The target is a DUF4085 family protein from Anoxybacillus, or possibly one domain of it. Its binding site draws on helices, strands and loops, and mixes many acidic side chains with aromatic rings and a few lysines.

Target sequence: MVKYYTFELWGDQSPEAEKQWLRNDKAYYERVKFLKKRISDEAYKILVEKGFHDYTLNEFKVIQEGYDFRKWKIKVEMVVTNEIETWKIKVENVKKIFINHNGTSDDTGFDDWGYEELLDVDESTLSFEILFASGSTILLHFPNNNIFVKQIK

The starting design is an 88-residue minibinder: GAEAEAEALMDEVIDAQQQLRSGSSGDRPALIRAKNDAMDRLLAVLREAGIDDDDVRSFKQFSHPQGGIDEASVEAFRRRARELLAAR

Backbone model:
């Protein structure tokens, strides 16, 4: 569940919600800066400093590959675009995948990518959670240094 | 001044966003670039005016107009930028 950029605050345009959103944004950046060494500089620049607000998630792939008897690794690949830039996000050794899709009455799917949160689960495990305009979320858990980004257009 | 330049740039962002939401065809990449460029210039105006980097970043993350055509969203966007400049 997202902690800072919540669906309720995002949709509430009252002055009180705006102030709370700004406080949450500052609190997020105070917290996430301590994770900078747990991912690459490029991943931090793109996932924390840039973000993908108003992009569309075009692809979400779960790939399971065997590497030993009854041992598998799970990789997630996402492709996101805003019609002028397209990025691939790769997450390796995925420990948790949770997709909460609440459905909308107008069949917009997930709708636009709203905000993302990179947080620690513990000293060796990170979480990456996406909040979409539909209110849907995608949550991934993975080890340090196992999330990568690359611009492909 | 900073206030006047910020107002002009907010107008550009809002105008581009409203065109994107109206379903204009054939010009979407150009409108997206215009909106992004105007927003980048607006953030630079705020930084040059002495607004703290954390506040500029928070403005970018929240004050981007939702939907772009809703009067409340446009008012929130303009209000937030004006408040930052007034408080500097």
């Amino acid at each position: 569940m997202v902690k800072y950029y919540t669906f309720e605050l995002w949709g509430d345009q009252s002055p009180e919600a705006e102030k709370q959103w700004l406080r949450n944004d500052k609190a997020y950046y105070e917290r996430v800066k301590f994770l900078k060494k747990r991912i690459s500089d490029e991943a931090y620049k793109i996932l924390v400093e840039k973000g993908f607000h108003d992009y569309t998630l075009n692809e979400f792939k779960v790939i399971q590959e065997g590497y030993d008897f009854r041992k598998w690794k799970i990789k997630v690949e996402m492709v996101v675009t805003n019609e002028i830039e397209t990025w691939k996000i790769k997450v390796e050794n995925v420990k948790k995948i949770f997709i909460n899709h609440n459905g909308t009455s107008d069949d917009t799917g997930f709708d636009d990518w709203g905000y993302e949160e990179l947080l620690d689960v513990d000293e060796s495990t990170l979480s990456f959670e996406i909040l979409f305009a539909s209110g849907s979320t995608i949550l991934l858990h993975f080890p340090n240094n196992n999330i990568f980004v690359k611009q492909i257009k | 001044g900073a206030e006047a330049e910020a107002e002009a740039l907010m107008d550009e962002v809002i105008d581009a966003q409203q065109q994107l939401r109206s379903g204009s065809s054939g010009d979407r990449p150009a409108l997206i670039r215009a909106k992004n460029d105007a927003m980048d210039r607006l953030l630079a105006v705020l930084r040059e005016a002495g607004i703290d980097d954390d506040d500029v970043r928070s403005f970018k993350q929240f004050s981007h107009p939702q939907g772009g055509i809703d009067e409340a969203s446009v008012e929130a966007f303009r209000r937030r930028a004006r408040e930052l400049l007034a408080a500097r």

All structures and binding effects here are computed, not measured. Each mutant is built on the best design so far, the incumbent, and judged against it. Swaps are always in the binder.

Would the binder bind better or worse after D55→Y, R57→Y and F62→P? Worse, by prediction, so the starting design stays. All three sit in helix 3, where D55 and R57 form salt bridges with target K26 and D25, and F62 rests against target E18 and W21. The mutant has no reliable pose, but removing two charge pairs and putting proline in a helix are both plausible costs.

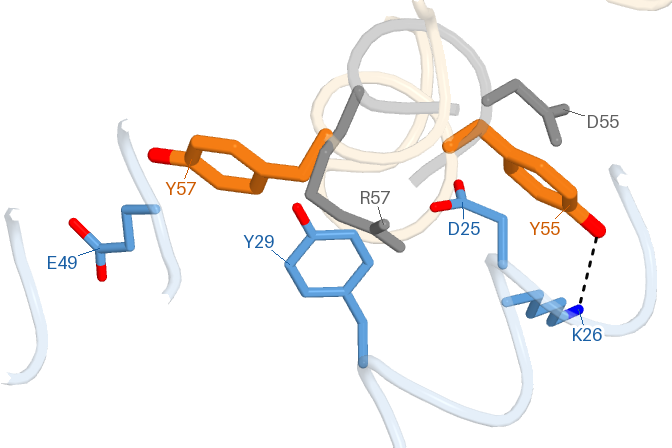
R57→Y and D55→Y near target D25, K26 and Y29, with old side chains gray, new ones orange and target residues blue. The close-ups each come from a single predicted structure, whose polar contacts are dashed; the description keeps to bonds found in a majority of the models.

Before H64→W and P65→K go on an order sheet, do they hurt binding? No, they are predicted to help greatly, and this mutant becomes the incumbent. In helix 3, H64 touches target H53 and hydrogen-bonds to target D54. Tryptophan gives up that bond but spans target H53 and Y115.

P65 has no steady contact, whereas K65 lies against target W10 and W21 and hydrogen-bonds to the backbone of target L9 and D12. Both new residues also bond to target Y115 through their own backbones. Lysine seems to suit this spot by offering a hydrocarbon stem to the rings and a charged tip to the carbonyls, though neither swap can claim the gain alone.

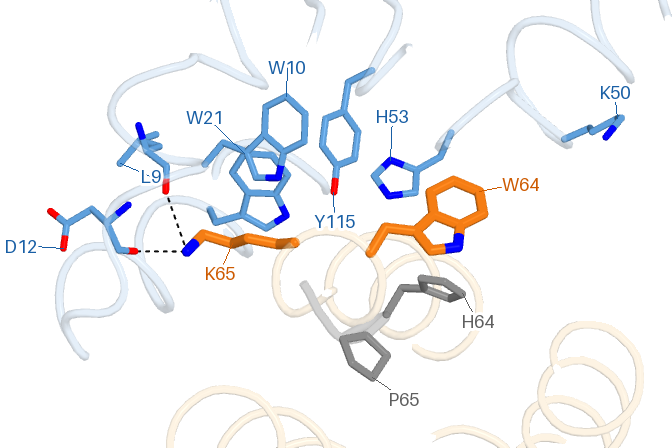
P65→K and H64→W near target W10, W21, H53 and Y115, with the old binder laid onto the new pose.

If you try R57→K and F62→N, what do you anticipate? A steep decline in predicted binding, and the incumbent holds. R57 pairs with target D25 and leans on target Y29, while F62 now covers target E18 and L22. The mutant cannot be placed with confidence. Lysine keeps the charge, so trading a nonpolar ring for a small amide is a natural suspect, but the effects are not separated.

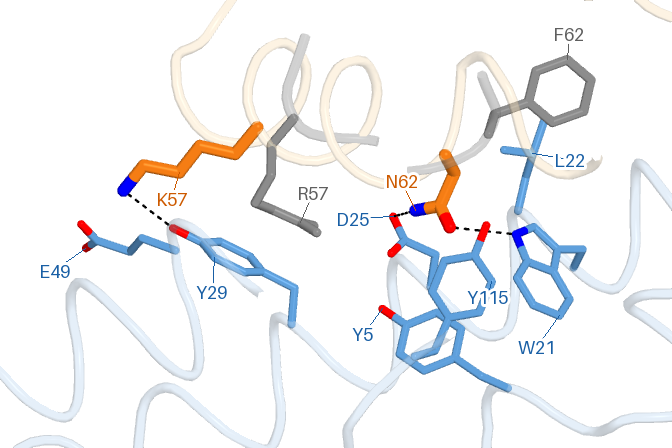
F62→N and R57→K near target W21, L22, D25 and Y29.

Is it fair to say that the mutant with R57→H, S58→T and Q61→Y outperforms the incumbent? Yes, it is predicted to bind better, and all three helix 3 swaps carry forward. H57 keeps contact with target Y29 but loses the salt bridge to D25. T58 replaces serine's hydrogen bond to target D25 with packing against D25 and K26.

Q61 touches target D25 and bonds through its backbone to target Y115. The larger Y61 fits against target Y5, D25 and Y115, and hydrogen-bonds to target E116 and the backbone of V48. Binder K60 also gains bonds to the backbone of target E49 and K50, while W64 loses its backbone bond. The additions probably outweigh the losses.

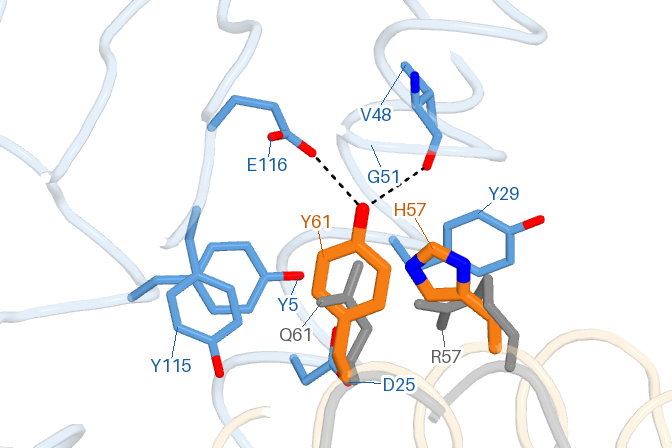
Q61→Y and R57→H near target Y5, D25, Y29, Y115 and E116.

Would binding be better or worse after I32→P, R33→N and K60→F? Far worse, the prediction says, and none is kept. In helix 2, I32 and R33 nestle against the target loop around I84, while K60 in helix 3 holds the target backbone. No dependable pose emerges. Proline may distort helix 2, and a phenylalanine side chain cannot supply lysine's hydrogen bonds.

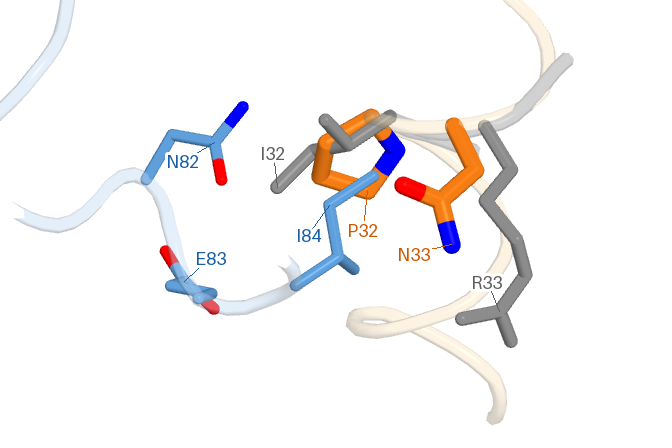
I32→P and R33→N near target N82, E83 and I84, with the mutant laid onto the earlier design's pose.

Suppose you order Q17→E and K35→R: does binding suffer? No, the modelled effect is essentially neutral, and the incumbent stays. Q17 in helix 1 has no steady partner, and glutamate there brings a negative charge close to target D54. K35 in helix 2 forms a salt bridge with that same aspartate, which arginine only grazes. Both changes look unfavorable, so these contacts may count for little.

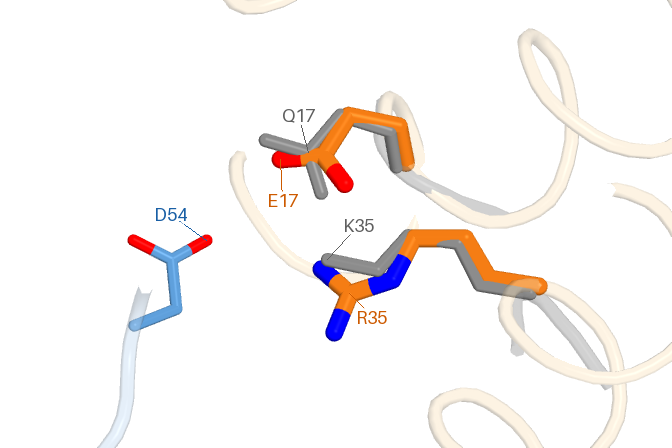
K35→R and Q17→E near target D54.

What would you expect from K65→R, G68→M and A81→G? A predicted improvement, making this the new incumbent. R65 repeats lysine's contacts with target L9, W10, D12, W21 and Y115. Binder positions 68, in a loop, and 81, in helix 4, have no lasting target contact before or after. Elsewhere H57 picks up target E49 and Y61 leaves target D25. These small shifts do not clearly explain the gain.

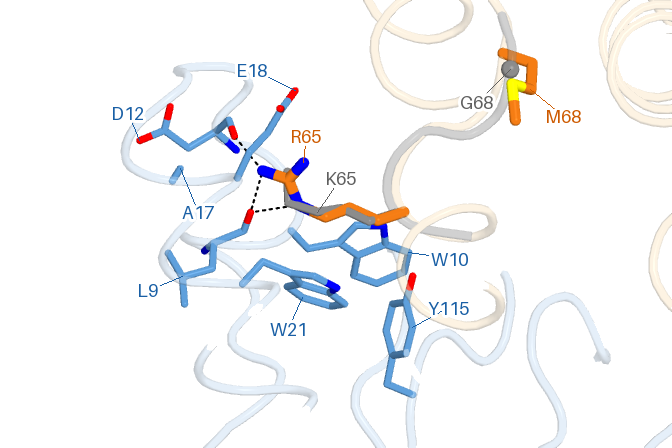
K65→R and G68→M, shown with target L9, W10, D12, W21 and Y115.

Does the mutant with Y61→E and W64→A outperform the incumbent? No, its computed binding falls far short, and it is set aside. E61 abandons tyrosine's ring contacts and hydrogen bonds and sits against target D25, acid beside acid. A64 still touches target H53 and adds a backbone bond to it, but no longer reaches target Y115. Lost aromatic packing and charge repulsion are both likely contributors.

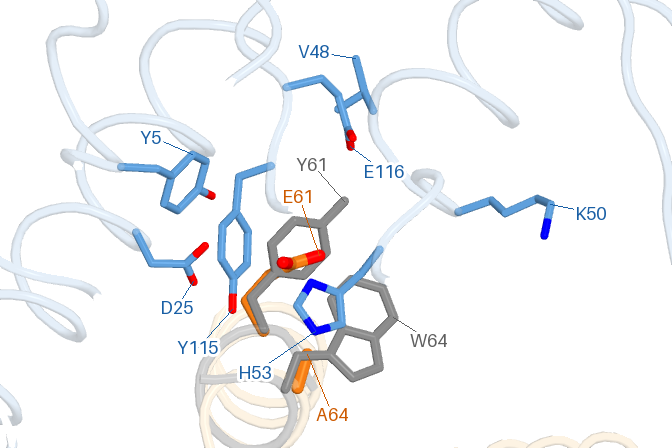
Y61→E and W64→A near target Y5, D25, H53, Y115 and E116.

Is the binder better or worse off with I32→L, N36→D and W64→Y? Worse, as modelled, so the incumbent stands. In helix 2, L32 keeps target E83 and I84 but loses N82, and position 36 only brushes that loop either way. Y64 touches target H53 and Y115 just as tryptophan does. Yet K35 loses its salt bridge and Y61 its bonds to target V48 and Y115, suggesting that even conservative swaps can unsettle other contacts.

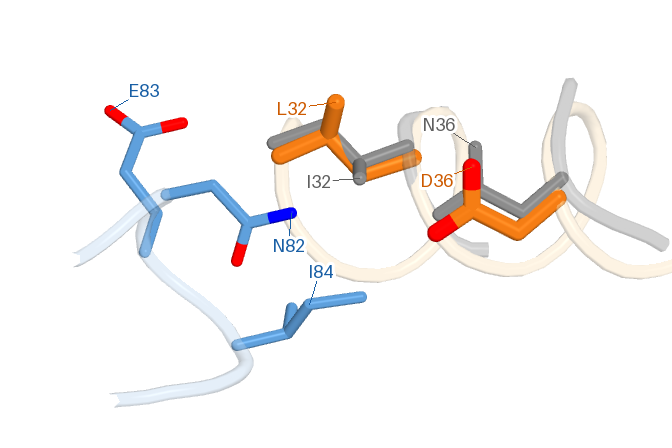
I32→L and N36→D near target N82, E83 and I84.

Before you commit to Y61→T and F62→Y, do they harm binding? Yes, predicted binding suffers badly, and both are dropped. The short T61 bonds to target D25 instead of reaching target Y5, V48, Y115 and E116. Y62 keeps target L22 and hydrogen-bonds to E18, but W64 loses its packing with target Y115, and R65 with target W10. New hydrogen bonds apparently do not repay the lost aromatic contacts.

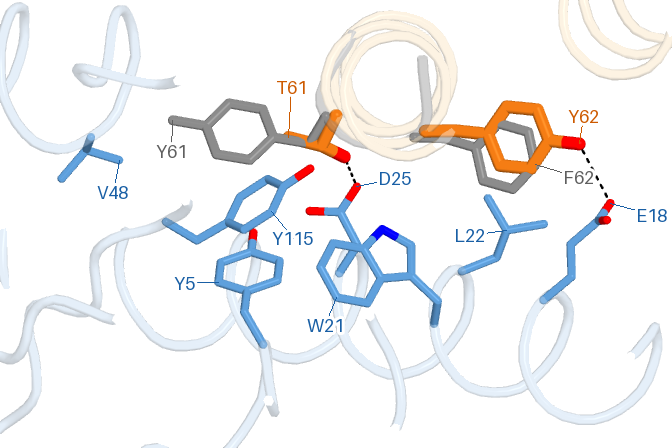
Y61→T and F62→Y near target Y5, E18, L22, D25 and Y115.

What outcome do you foresee for F62→R, W64→N and R65→K? A large predicted decline, leaving the incumbent in place. There is no trustworthy pose to inspect. Lysine at 65 serves well in earlier incumbents, so the likelier cause is replacing the rings that cover target E18, L22, H53 and Y115 with polar side chains.

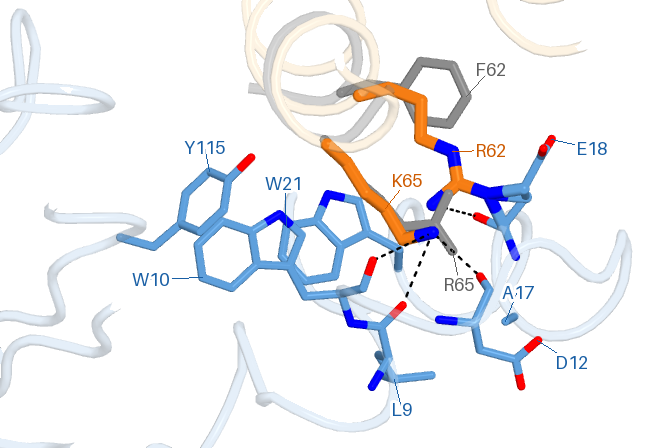
R65→K and F62→R near target W10, D12, E18 and W21.

Can you say that K60→L with R65→T beats the incumbent? No, it is expected to bind far worse and is not kept. L60 loses the bonds to the backbone of target E49 and K50 and finds no steady replacement. T65 retains target W10, W21 and Y115 but not the backbone of L9 and D12. This suggests that long side chains tipped with hydrogen-bond donors matter at one or both positions.

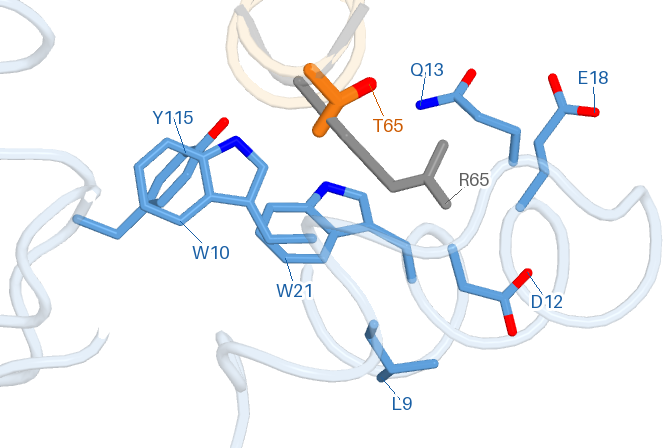
R65→T near target L9, W10, D12, W21 and Y115.

After Y61→K and R80→E, would the binder hold the target more tightly or less? Much less tightly, by prediction, so the incumbent remains. K61 forms a salt bridge with target E116 and touches D25 and Y115, but gives up tyrosine's contacts with target Y5 and V48. In helix 4, E80 rests on target L22 as arginine does, while adding negative charge near an acidic site. A salt bridge seems a poor substitute for the ring, although the charge reversal may share the blame.

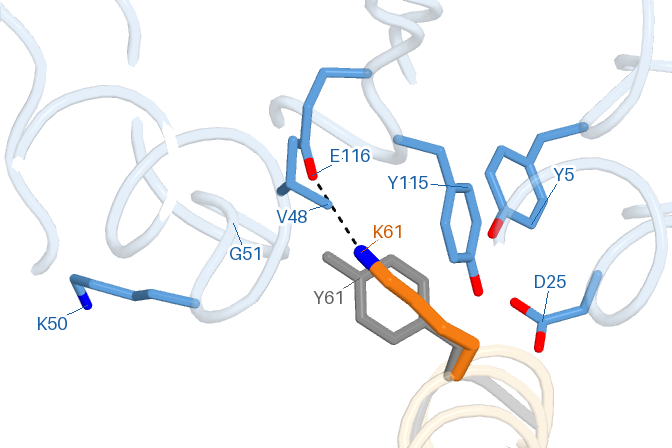
Y61→K near target Y5, D25, V48, Y115 and E116.

If I32→N, N36→H and D54→N go into your order, is binding hurt? Yes, severely in the prediction, and none carries forward. N32 and H36 make hydrogen bonds to target E83 and N82, but of isoleucine's packing only target I84 remains. In helix 3, binder D54 lies near target E30 and pairs with target K33. Asparagine removes the repulsion and bonds to the backbone of target K26, but forfeits the salt bridge. Binder K35 loses its salt bridge too, and the added bonds seem not to compensate.

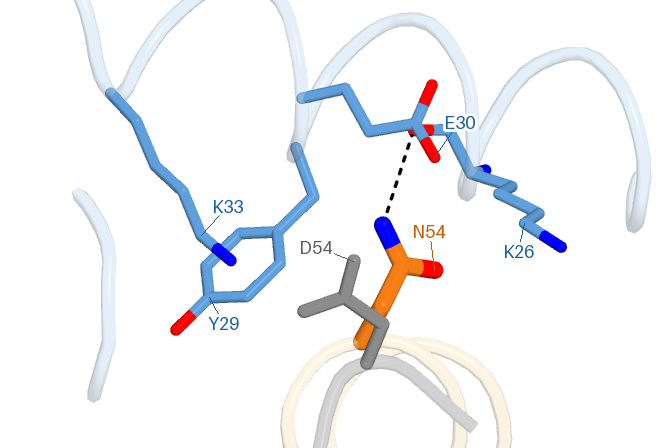
Binder D54→N near target K26, Y29, E30 and K33.

What do you anticipate from P29→R and H57→N? A sharp fall in predicted binding, and the incumbent is unchanged. P29 in helix 2 sits against target I84, and H57 against target Y29 and E49. The mutant's pose is too uncertain to read, so the loss of two compact rings is only a possible explanation.

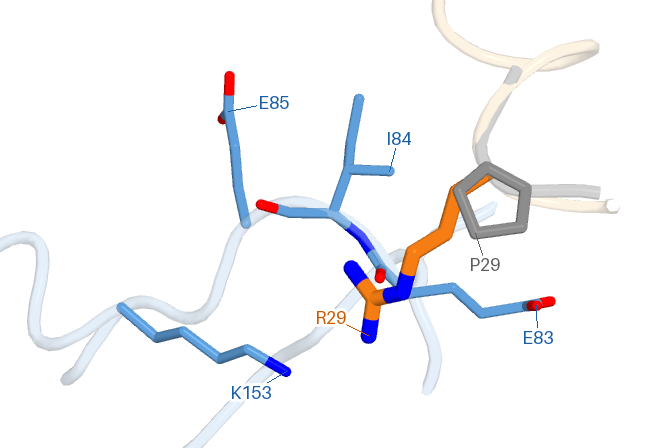
P29→R near target E83, I84, E85 and K153, with the mutant laid onto the earlier design's pose.

The best design overall carries R57→H, S58→T, Q61→Y, H64→W, P65→R, G68→M and A81→G. It is predicted to bind far better than the start, with a confidently modelled interface.

Final sequence: GAEAEAEALMDEVIDAQQQLRSGSSGDRPALIRAKNDAMDRLLAVLREAGIDDDDVHTFKYFSWRQGMIDEASVEAFRRRGRELLAAR

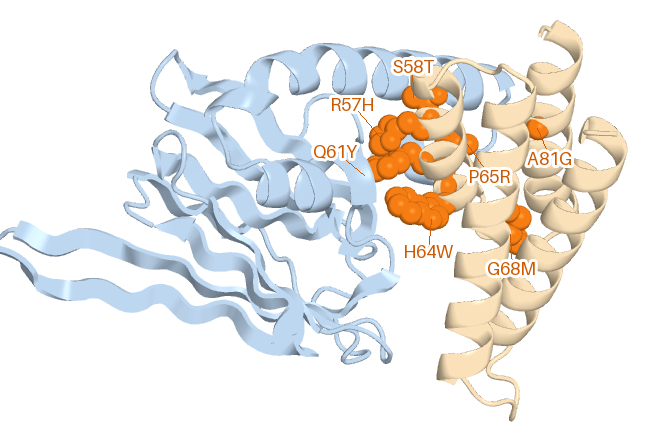
The final complex, with the target pale blue, the binder pale orange and side chains that differ from the start as orange spheres.

The predictions favor a binder whose helix 3 carries most of the interface. It offers tyrosine at 61 to target Y5, Y115 and E116, phenylalanine at 62 to target E18 and L22, and tryptophan at 64 to target H53 and Y115. Long basic side chains at 60 and 65 reach the target's backbone, with the one at 65 also lying along target W10 and W21. Around this core, binder P29 and I32 give nonpolar cover to target I84, H57 meets target Y29, and binder R28, D54, D55 and R79 pair with opposite charges.

Because the swaps come in groups, advice on any one position is an inference. Still, the predictions argue against small or charged replacements for the three aromatic residues, shortening the side chains at 60 and 65, putting proline at 32 or 62, and trading close packing for an extra hydrogen bond.